Q: The target is a Hint domain-containing protein from Rotaria, possibly just one domain of it.

Target sequence: MTHFESKQTIKVTISSATGCFSSDTLVTLVNQQQIPIGKLQVGDELLSIDGNKVISTEMVMMLDQNQLSSAMFYTIVTESKHQVSLTSYHLIATINKDGDIIYIPAKDIKHNDTLRVVTNGQVYFSSVINVTLEVKDGYYAPLTMTGIRIHLFVIE

Starting binder sequence: DFLKKAKFIFKQIYKRFEPKISEKNKKKFNEFAKAFKNLAKNAKSPEEFIKDLEKEVKKLPDDDEEMKKYKKVFKKMIDAFEYLLKKEKQ

Modelled complex:
Amino acid sequence: MTHFESKQTIKVTISSATGCFSSDTLVTLVNQQQIPIGKLQVGDELLSIDGNKVISTEMVMMLDQNQLSSAMFYTIVTESKHQVSLTSYHLIATINKDGDIIYIPAKDIKHNDTLRVVTNGQVYFSSVINVTLEVKDGYYAPLTMTGIRIHLFVIE
Amino acid sequence: DFLKKAKFIFKQIYKRFEPKISEKNKKKFNEFAKAFKNLAKNAKSPEEFIKDLEKEVKKLPDDDEEMKKYKKVFKKMIDAFEYLLKKEKQ
Repeated sequence: MTHFESKQTIKVTISSATGCFSSDTLVTLVNQQQIPIGKLQVGDELLSIDGNKVISTEMVMMLDQNQLSSAMFYTIVTESKHQVSLTSYHLIATINKDGDIIYIPAKDIKHNDTLRVVTNGQVYFSSVINVTLEVKDGYYAPLTMTGIRIHLFVIE
Repeated sequence: DFLKKAKFIFKQIYKRFEPKISEKNKKKFNEFAKAFKNLAKNAKSPEEFIKDLEKEVKKLPDDDEEMKKYKKVFKKMIDAFEYLLKKEKQ
């Protein structure tokens, strides 16, 4: 039945990281440079969202990180092709039917939920078109002066 | 205002870690949170606050891996406070 090959090759350790971004997340600095989230240093100023405006926020500490562990991520894709991979309980900002910003866990994001994204320095609403649960290696939880619930979708 | 920023940072750390704390260490974590609030209330200067908070971090036990993790997080928090204070003075 099962091939001996699958039992010999690789041990995969899947950790239950909470409130984290996947390591392949890119963040945009105020100078428009995109860097991997794991390269953030104290004092880096990144782009974020406040209401309908792009703002800067300052990275002040890395609350959690592990480059070696795998974790389960919800990868959320919007119609504008922005995407982010978050652990189950990481809060993400959505816009409800009344236009209010509400924070819900990544595991609860649904098709057609409305997110804020940034394109060409401006904030747009973009609908969720796909949510996929997948294993990825490494996770990071940066804290900025706007919080651990980072609202920034990285623009590639 | 330094103390406002310090309280914000601590609140974020508390929110992230308090629900995850094992029952055996929850009391120790919350006693530290109480000490933080008391020091923030009574501090005469940011420098005194940081110095006294370092003493409280030193008091935390690190006899299991969970407490070692929290102690490391709070040491990083103090580094963040020192950075913010240094930036404020410029």

A: All structures here are modelled, so every effect on binding is a prediction, not a measurement.

Q: Does K15Y+K20S, in the binder's first helix, make it bind the target better?

A: Yes, predicted binding goes up, and both changes carry forward. Position 15 has no steady target contact before or after, and Ser20 gives up Lys20's faint touch on target Thr18. Nearby, binder Arg16 gains a hydrogen bond to Thr18. That may help, but neither change can be credited separately.

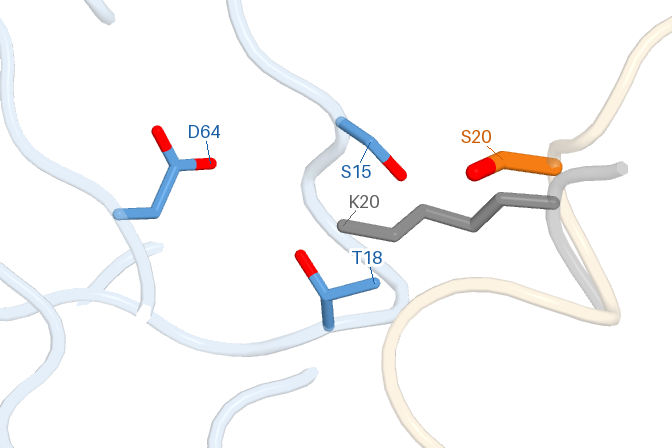
K20S near target Ser15, Thr18 and Asp64, with the old side chain gray, the new one orange and target residues blue. Only one of the repeated predictions is pictured each time, with dashes for its possible hydrogen bonds; the discussion ignores those that don't recur across predictions.

Q: What does R16M+S20A do to affinity?

A: It is predicted to reduce it, so both are dropped. Binder Arg16 hydrogen-bonds to target Thr18 and the Gly19 backbone, lies against Leu63 and forms a salt bridge with Asp64. Methionine offers only nonpolar contact, with target Leu63 and Ile148, while Ala20 just grazes target Ser16. Binder Ile9 also leaves target Leu143. The lost polar bonds are a plausible cause.

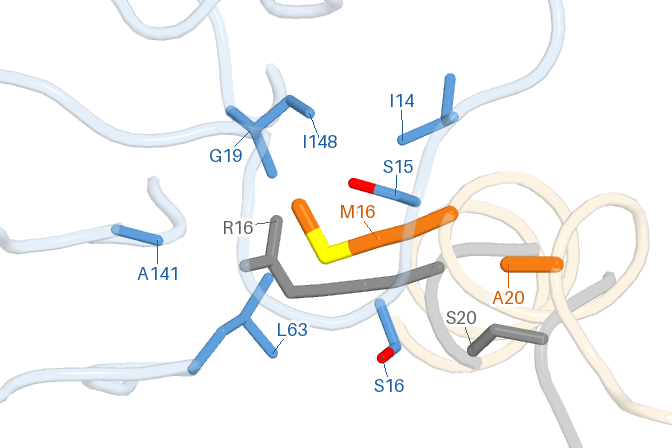
R16M+S20A, with target residues including Ser16, Gly19, Leu63 and Ile148.

Q: Is binding stronger or weaker with K5I+R16V?

A: Weaker, by prediction, and neither change stays. Binder position 5 rests on target Met145 either way. The short Val16 touches target Thr18 and Ile148 but cannot make arginine's polar bonds. Although binder Gln12 picks up target Gly147, Ile9 loses Val60, Leu143 and Met145, suggesting that the first helix sits less snugly.

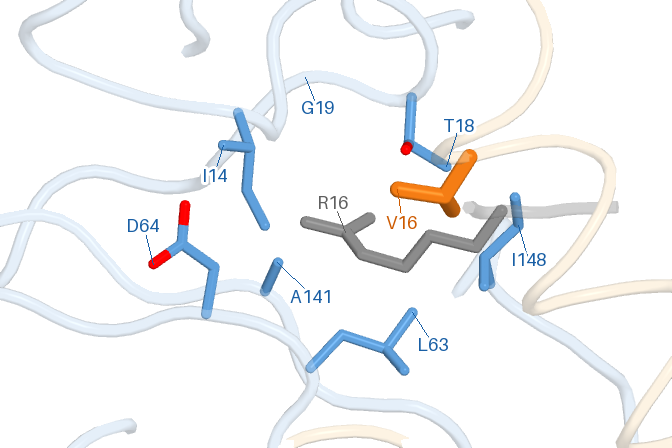
R16V, with target residues including Thr18, Asp64 and Ile148.

Q: Is F8L+I9Y an improvement over the best design so far?

A: No, it is a large predicted step backward and is discarded. Before the changes, binder Phe8 lies against target Met145 and Gly147, and Ile9 against Val60, Leu143 and Met145. The variant cannot be placed reliably, so its contacts are unknown. Leucine may cover too little of this mostly nonpolar patch, or tyrosine may crowd it.

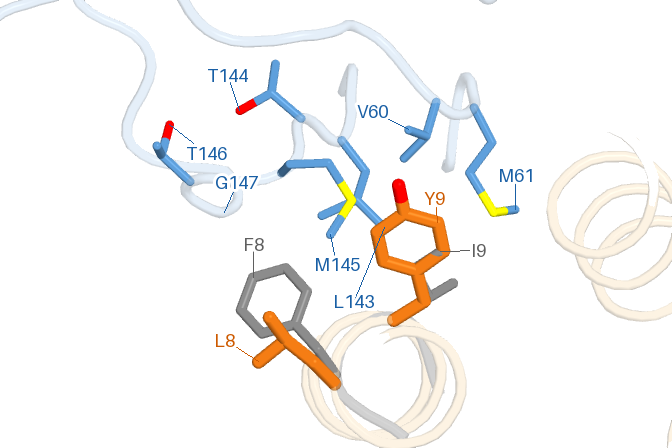
F8L+I9Y laid onto the earlier design's pose, with target residues including Val60, Leu143, Met145 and Gly147.

Q: Does R16Y make the binder bind better?

A: Yes, modelled binding rises, making this the best design so far. Arginine's salt bridge and its bonds to target Thr18 and Gly19 go. Instead, Tyr16 nestles against target Ala17, Leu63, Asp64, Ala141 and Ile148, and hydrogen-bonds to Asp64. A broad ring with a polar tip seems to suit this mixed site, covering nonpolar surface while still offering a hydrogen bond.

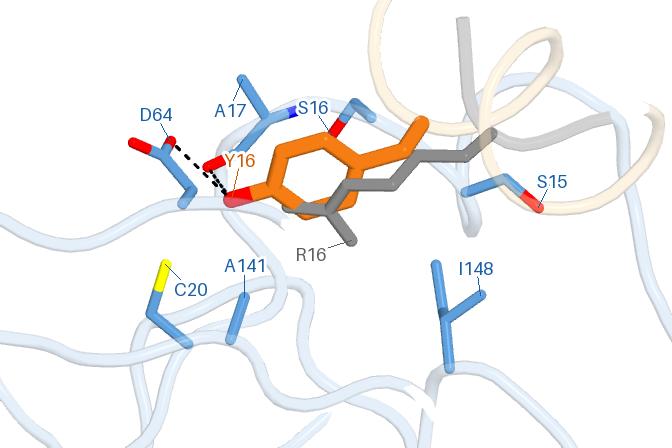
R16Y, with target residues including Ala17, Asp64, Ala141 and Ile148.

Q: What is the effect of Q12N+K58E on affinity?

A: Predicted affinity is about unchanged, and the pair is not kept. The shorter amide of binder Asn12 still reaches target Leu143. Binder position 58, in the third helix, has no steady target contact with either charge, which may be why the reversal goes unnoticed.

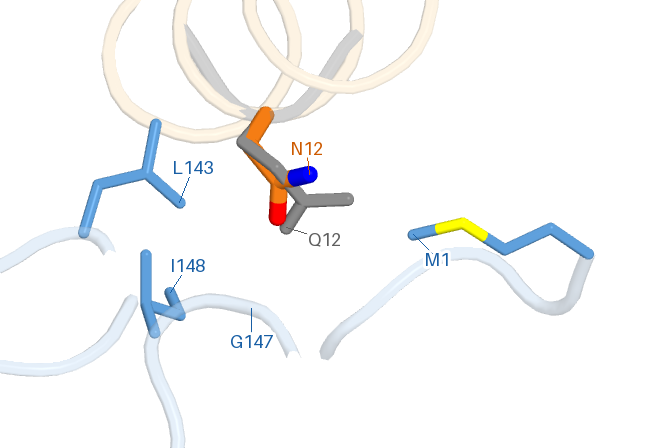
Q12N, with the old binder laid onto the new pose, near target Leu143, Gly147 and Ile148.

Q: Stronger or weaker with F8L alone?

A: Weaker in the prediction, so Phe8 stays. Its ring spans target Met145 and Gly147, whereas leucine only brushes Met145, and neighbouring binder Ile9 loses Met145 too. This target loop appears to favor a broad, flat side chain. The drop is smaller than with F8L+I9Y, hinting that I9Y added harm, though the parent designs differ.

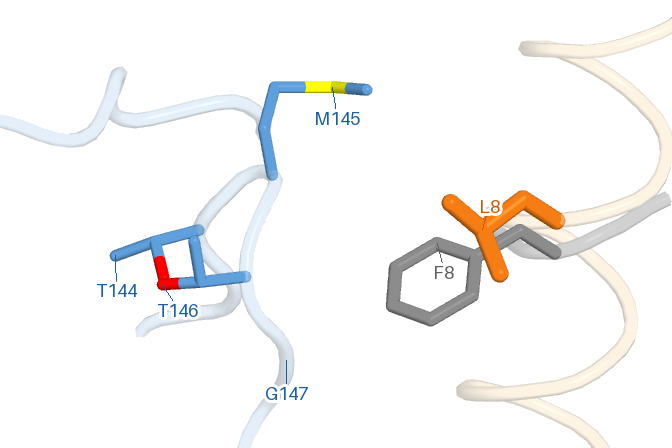
F8L beside the target's Thr144, Met145, Thr146 and Gly147.

Q: Does K4M+Y15Q improve on the best design so far?

A: No, it is predicted to be on par, and is set aside. Binder position 4 has no steady target contact as lysine or methionine, and Gln15 loses only Tyr15's glancing touch on target Ser15. Both first-helix positions seem peripheral to binding.

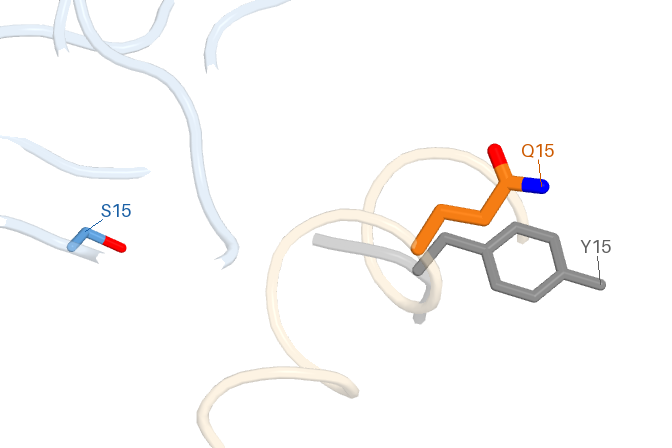
Y15Q near target Ser15.

Q: Does K76N, in the binder's fourth helix, give better binding?

A: No, computed binding stays about the same, so Lys76 remains. Lysine and asparagine both just skim target Met61 and Met62. Binder Tyr16 loses its hydrogen bond to target Asp64 without evident cost, suggesting that this particular bond is not essential.

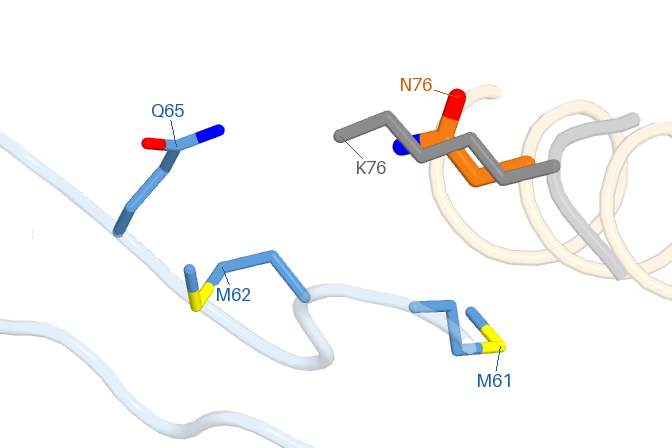
K76N near target Met61, Met62 and Gln65.

Q: What does Y16N do to affinity?

A: It lowers the predicted affinity, so Tyr16 stays. Asparagine touches only target Thr18, giving up the ring's contacts with Ala17, Leu63, Asp64, Ala141 and Ile148, along with the hydrogen bond. Polarity alone appears insufficient here; the side chain probably needs bulk and reach as well.

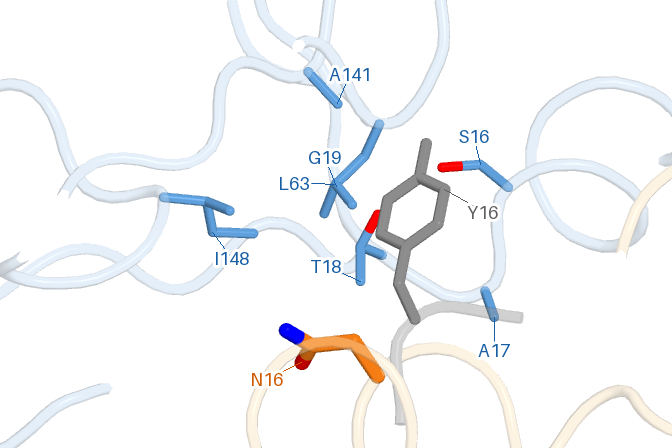
Y16N, with target residues including Thr18, Leu63, Ala141 and Ile148.

Q: Which word fits binding with S20M, stronger or weaker?

A: Neither; it is predicted to be about equal, and Ser20 is retained. Methionine reaches target Thr18, where serine has no steady contact. Binder Gln12 also gains target Gly147, while binder Met77 loses target Met61. These shifts may cancel, or contact at this edge may simply be worth little.

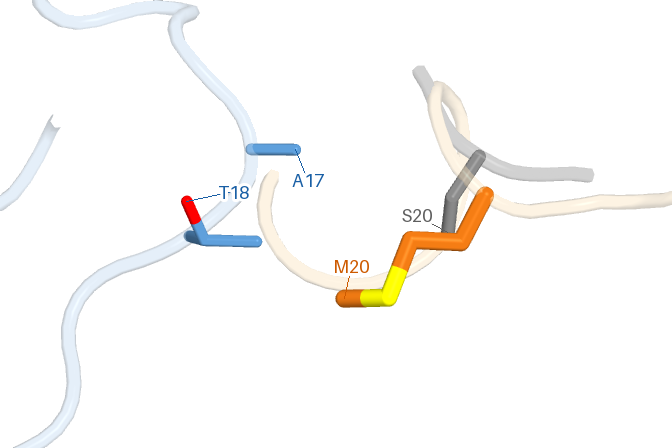
S20M near target Ala17 and Thr18.

Q: Is Y16R+L84T an improvement?

A: No, it is a predicted step backward, and neither change is kept. Arg16 restores the salt bridge to target Asp64 and the bond to the Gly19 backbone, and touches Thr18 and Leu63, but gives up Ala17, Ala141 and Ile148. In the fourth helix, Thr84 loses leucine's light contact with target Glu58 and Val60. Binder Tyr83 also lets go of Glu58, and Ile9 of Met145. The result fits the earlier preference for tyrosine, though L84T may contribute.

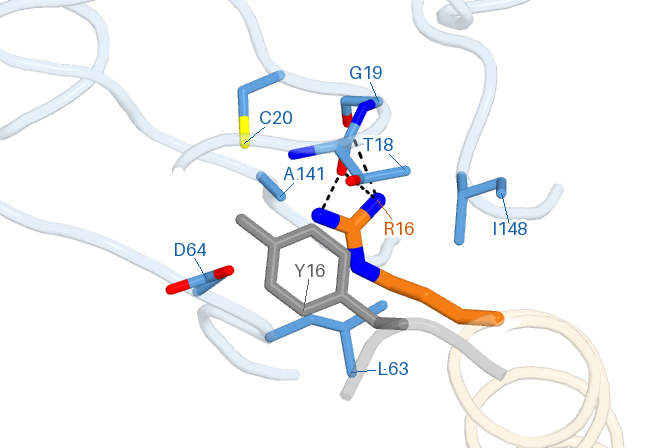
Y16R, with target residues including Thr18, Gly19, Leu63 and Asp64.

Q: Does F8Y+S20K make it bind better?

A: No, expected binding stays about level, so the pair is left out. Tyr8 keeps a ring against target Met145 and adds hydrogen bonds to the backbone of Met145 and Gly147. Lys20 only grazes target Ser15, Ser16 and Thr18, and binder Ile9 loses Met145. Tyrosine looks tolerated, but new hydrogen bonds need not bring a gain, since they often just replace bonds to water.

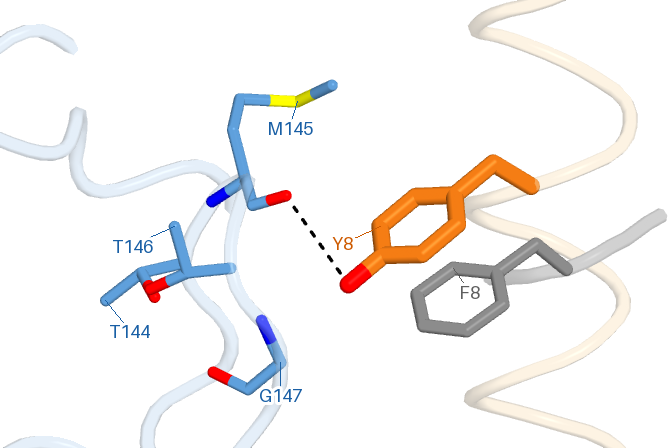
F8Y beside the target's Thr144, Met145, Thr146 and Gly147.

Q: How does Q12N+L84Q affect affinity?

A: It raises the predicted affinity, and both changes join the best design so far. Where binder Leu84 only brushes target Glu58 and Val60, Gln84 hydrogen-bonds to Glu58 and lies against Met145. Asn12 keeps target Leu143 and adds Ile148. Meanwhile, binder Ile9 loses Met145, and binder Tyr16 and Lys69 lose their polar bonds to Asp64. Since Q12N made little difference alongside K58E, the likelier source is L84Q, whose amide suits an acidic neighbour, but no design isolates it.

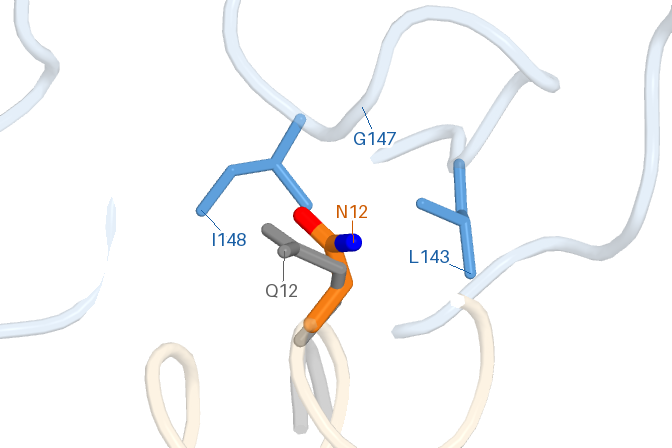
Q12N near target Leu143, Gly147 and Ile148.

Q: Is binding stronger or weaker with K76H?

A: Neither, according to the prediction, so Lys76 stays. Histidine barely reaches target Met61 and loses lysine's faint contact with Met62. As with asparagine, this binder position seems too marginal to matter much.

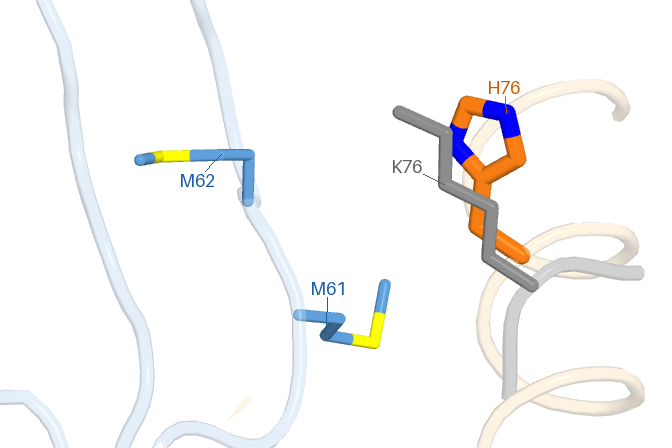
K76H near target Met61 and Met62.

Q: Which design is best overall?

A: The one carrying Q12N+K15Y+R16Y+K20S+L84Q. It is predicted to bind far better than the starting design, with a confidently modelled interface.

Final binder sequence: DFLKKAKFIFKNIYYYFEPSISEKNKKKFNEFAKAFKNLAKNAKSPEEFIKDLEKEVKKLPDDDEEMKKYKKVFKKMIDAFEYQLKKEKQ

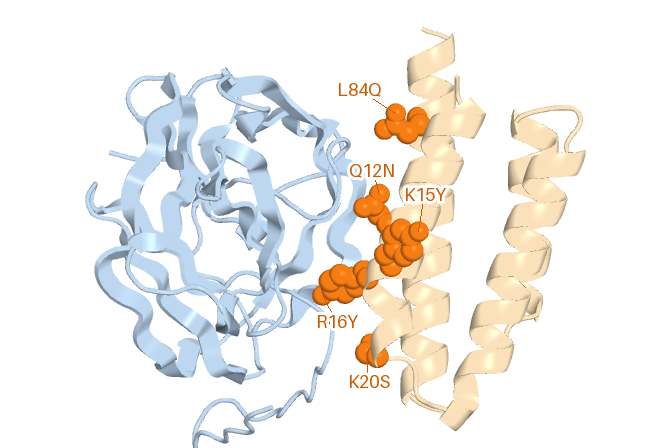
The whole final complex, with the target pale blue, the binder pale orange and side chains that differ from the start as orange spheres.

Q: What does this target want from a binder?

A: The predictions favor a first helix that covers the target's nonpolar surface. Binder position 8 does best with an aromatic ring against the Met145 to Gly147 loop. Position 16 favors tyrosine, which in the final model contacts target Thr18, Gly19, Leu63, Asp64 and Ala141, with its hydrogen bond now going to the Gly19 backbone. Around them, binder Ile9 meets target Val60, Ile13 meets Met61 and Leu63, Phe17 meets Leu63, and Lys5 meets Met145. Either amide fits at position 12, against target Leu143.

On the fourth helix, they favor polar partners for target Glu58: a hydrogen bond from Gln84 and a salt bridge from Lys87, with Tyr83 resting on target Val42 and Gly43. Ile13, Phe17, Tyr83 and Lys87 are never varied, so their roles are inferred from contacts alone.

The predictions disfavor leucine at position 8, especially with tyrosine at 9, and small or purely aliphatic side chains at 16, although methionine and valine appear there only alongside other changes. Binder positions 4, 15, 20, 58 and 76 lie at or beyond the interface's edge and mostly seem to tolerate substitution.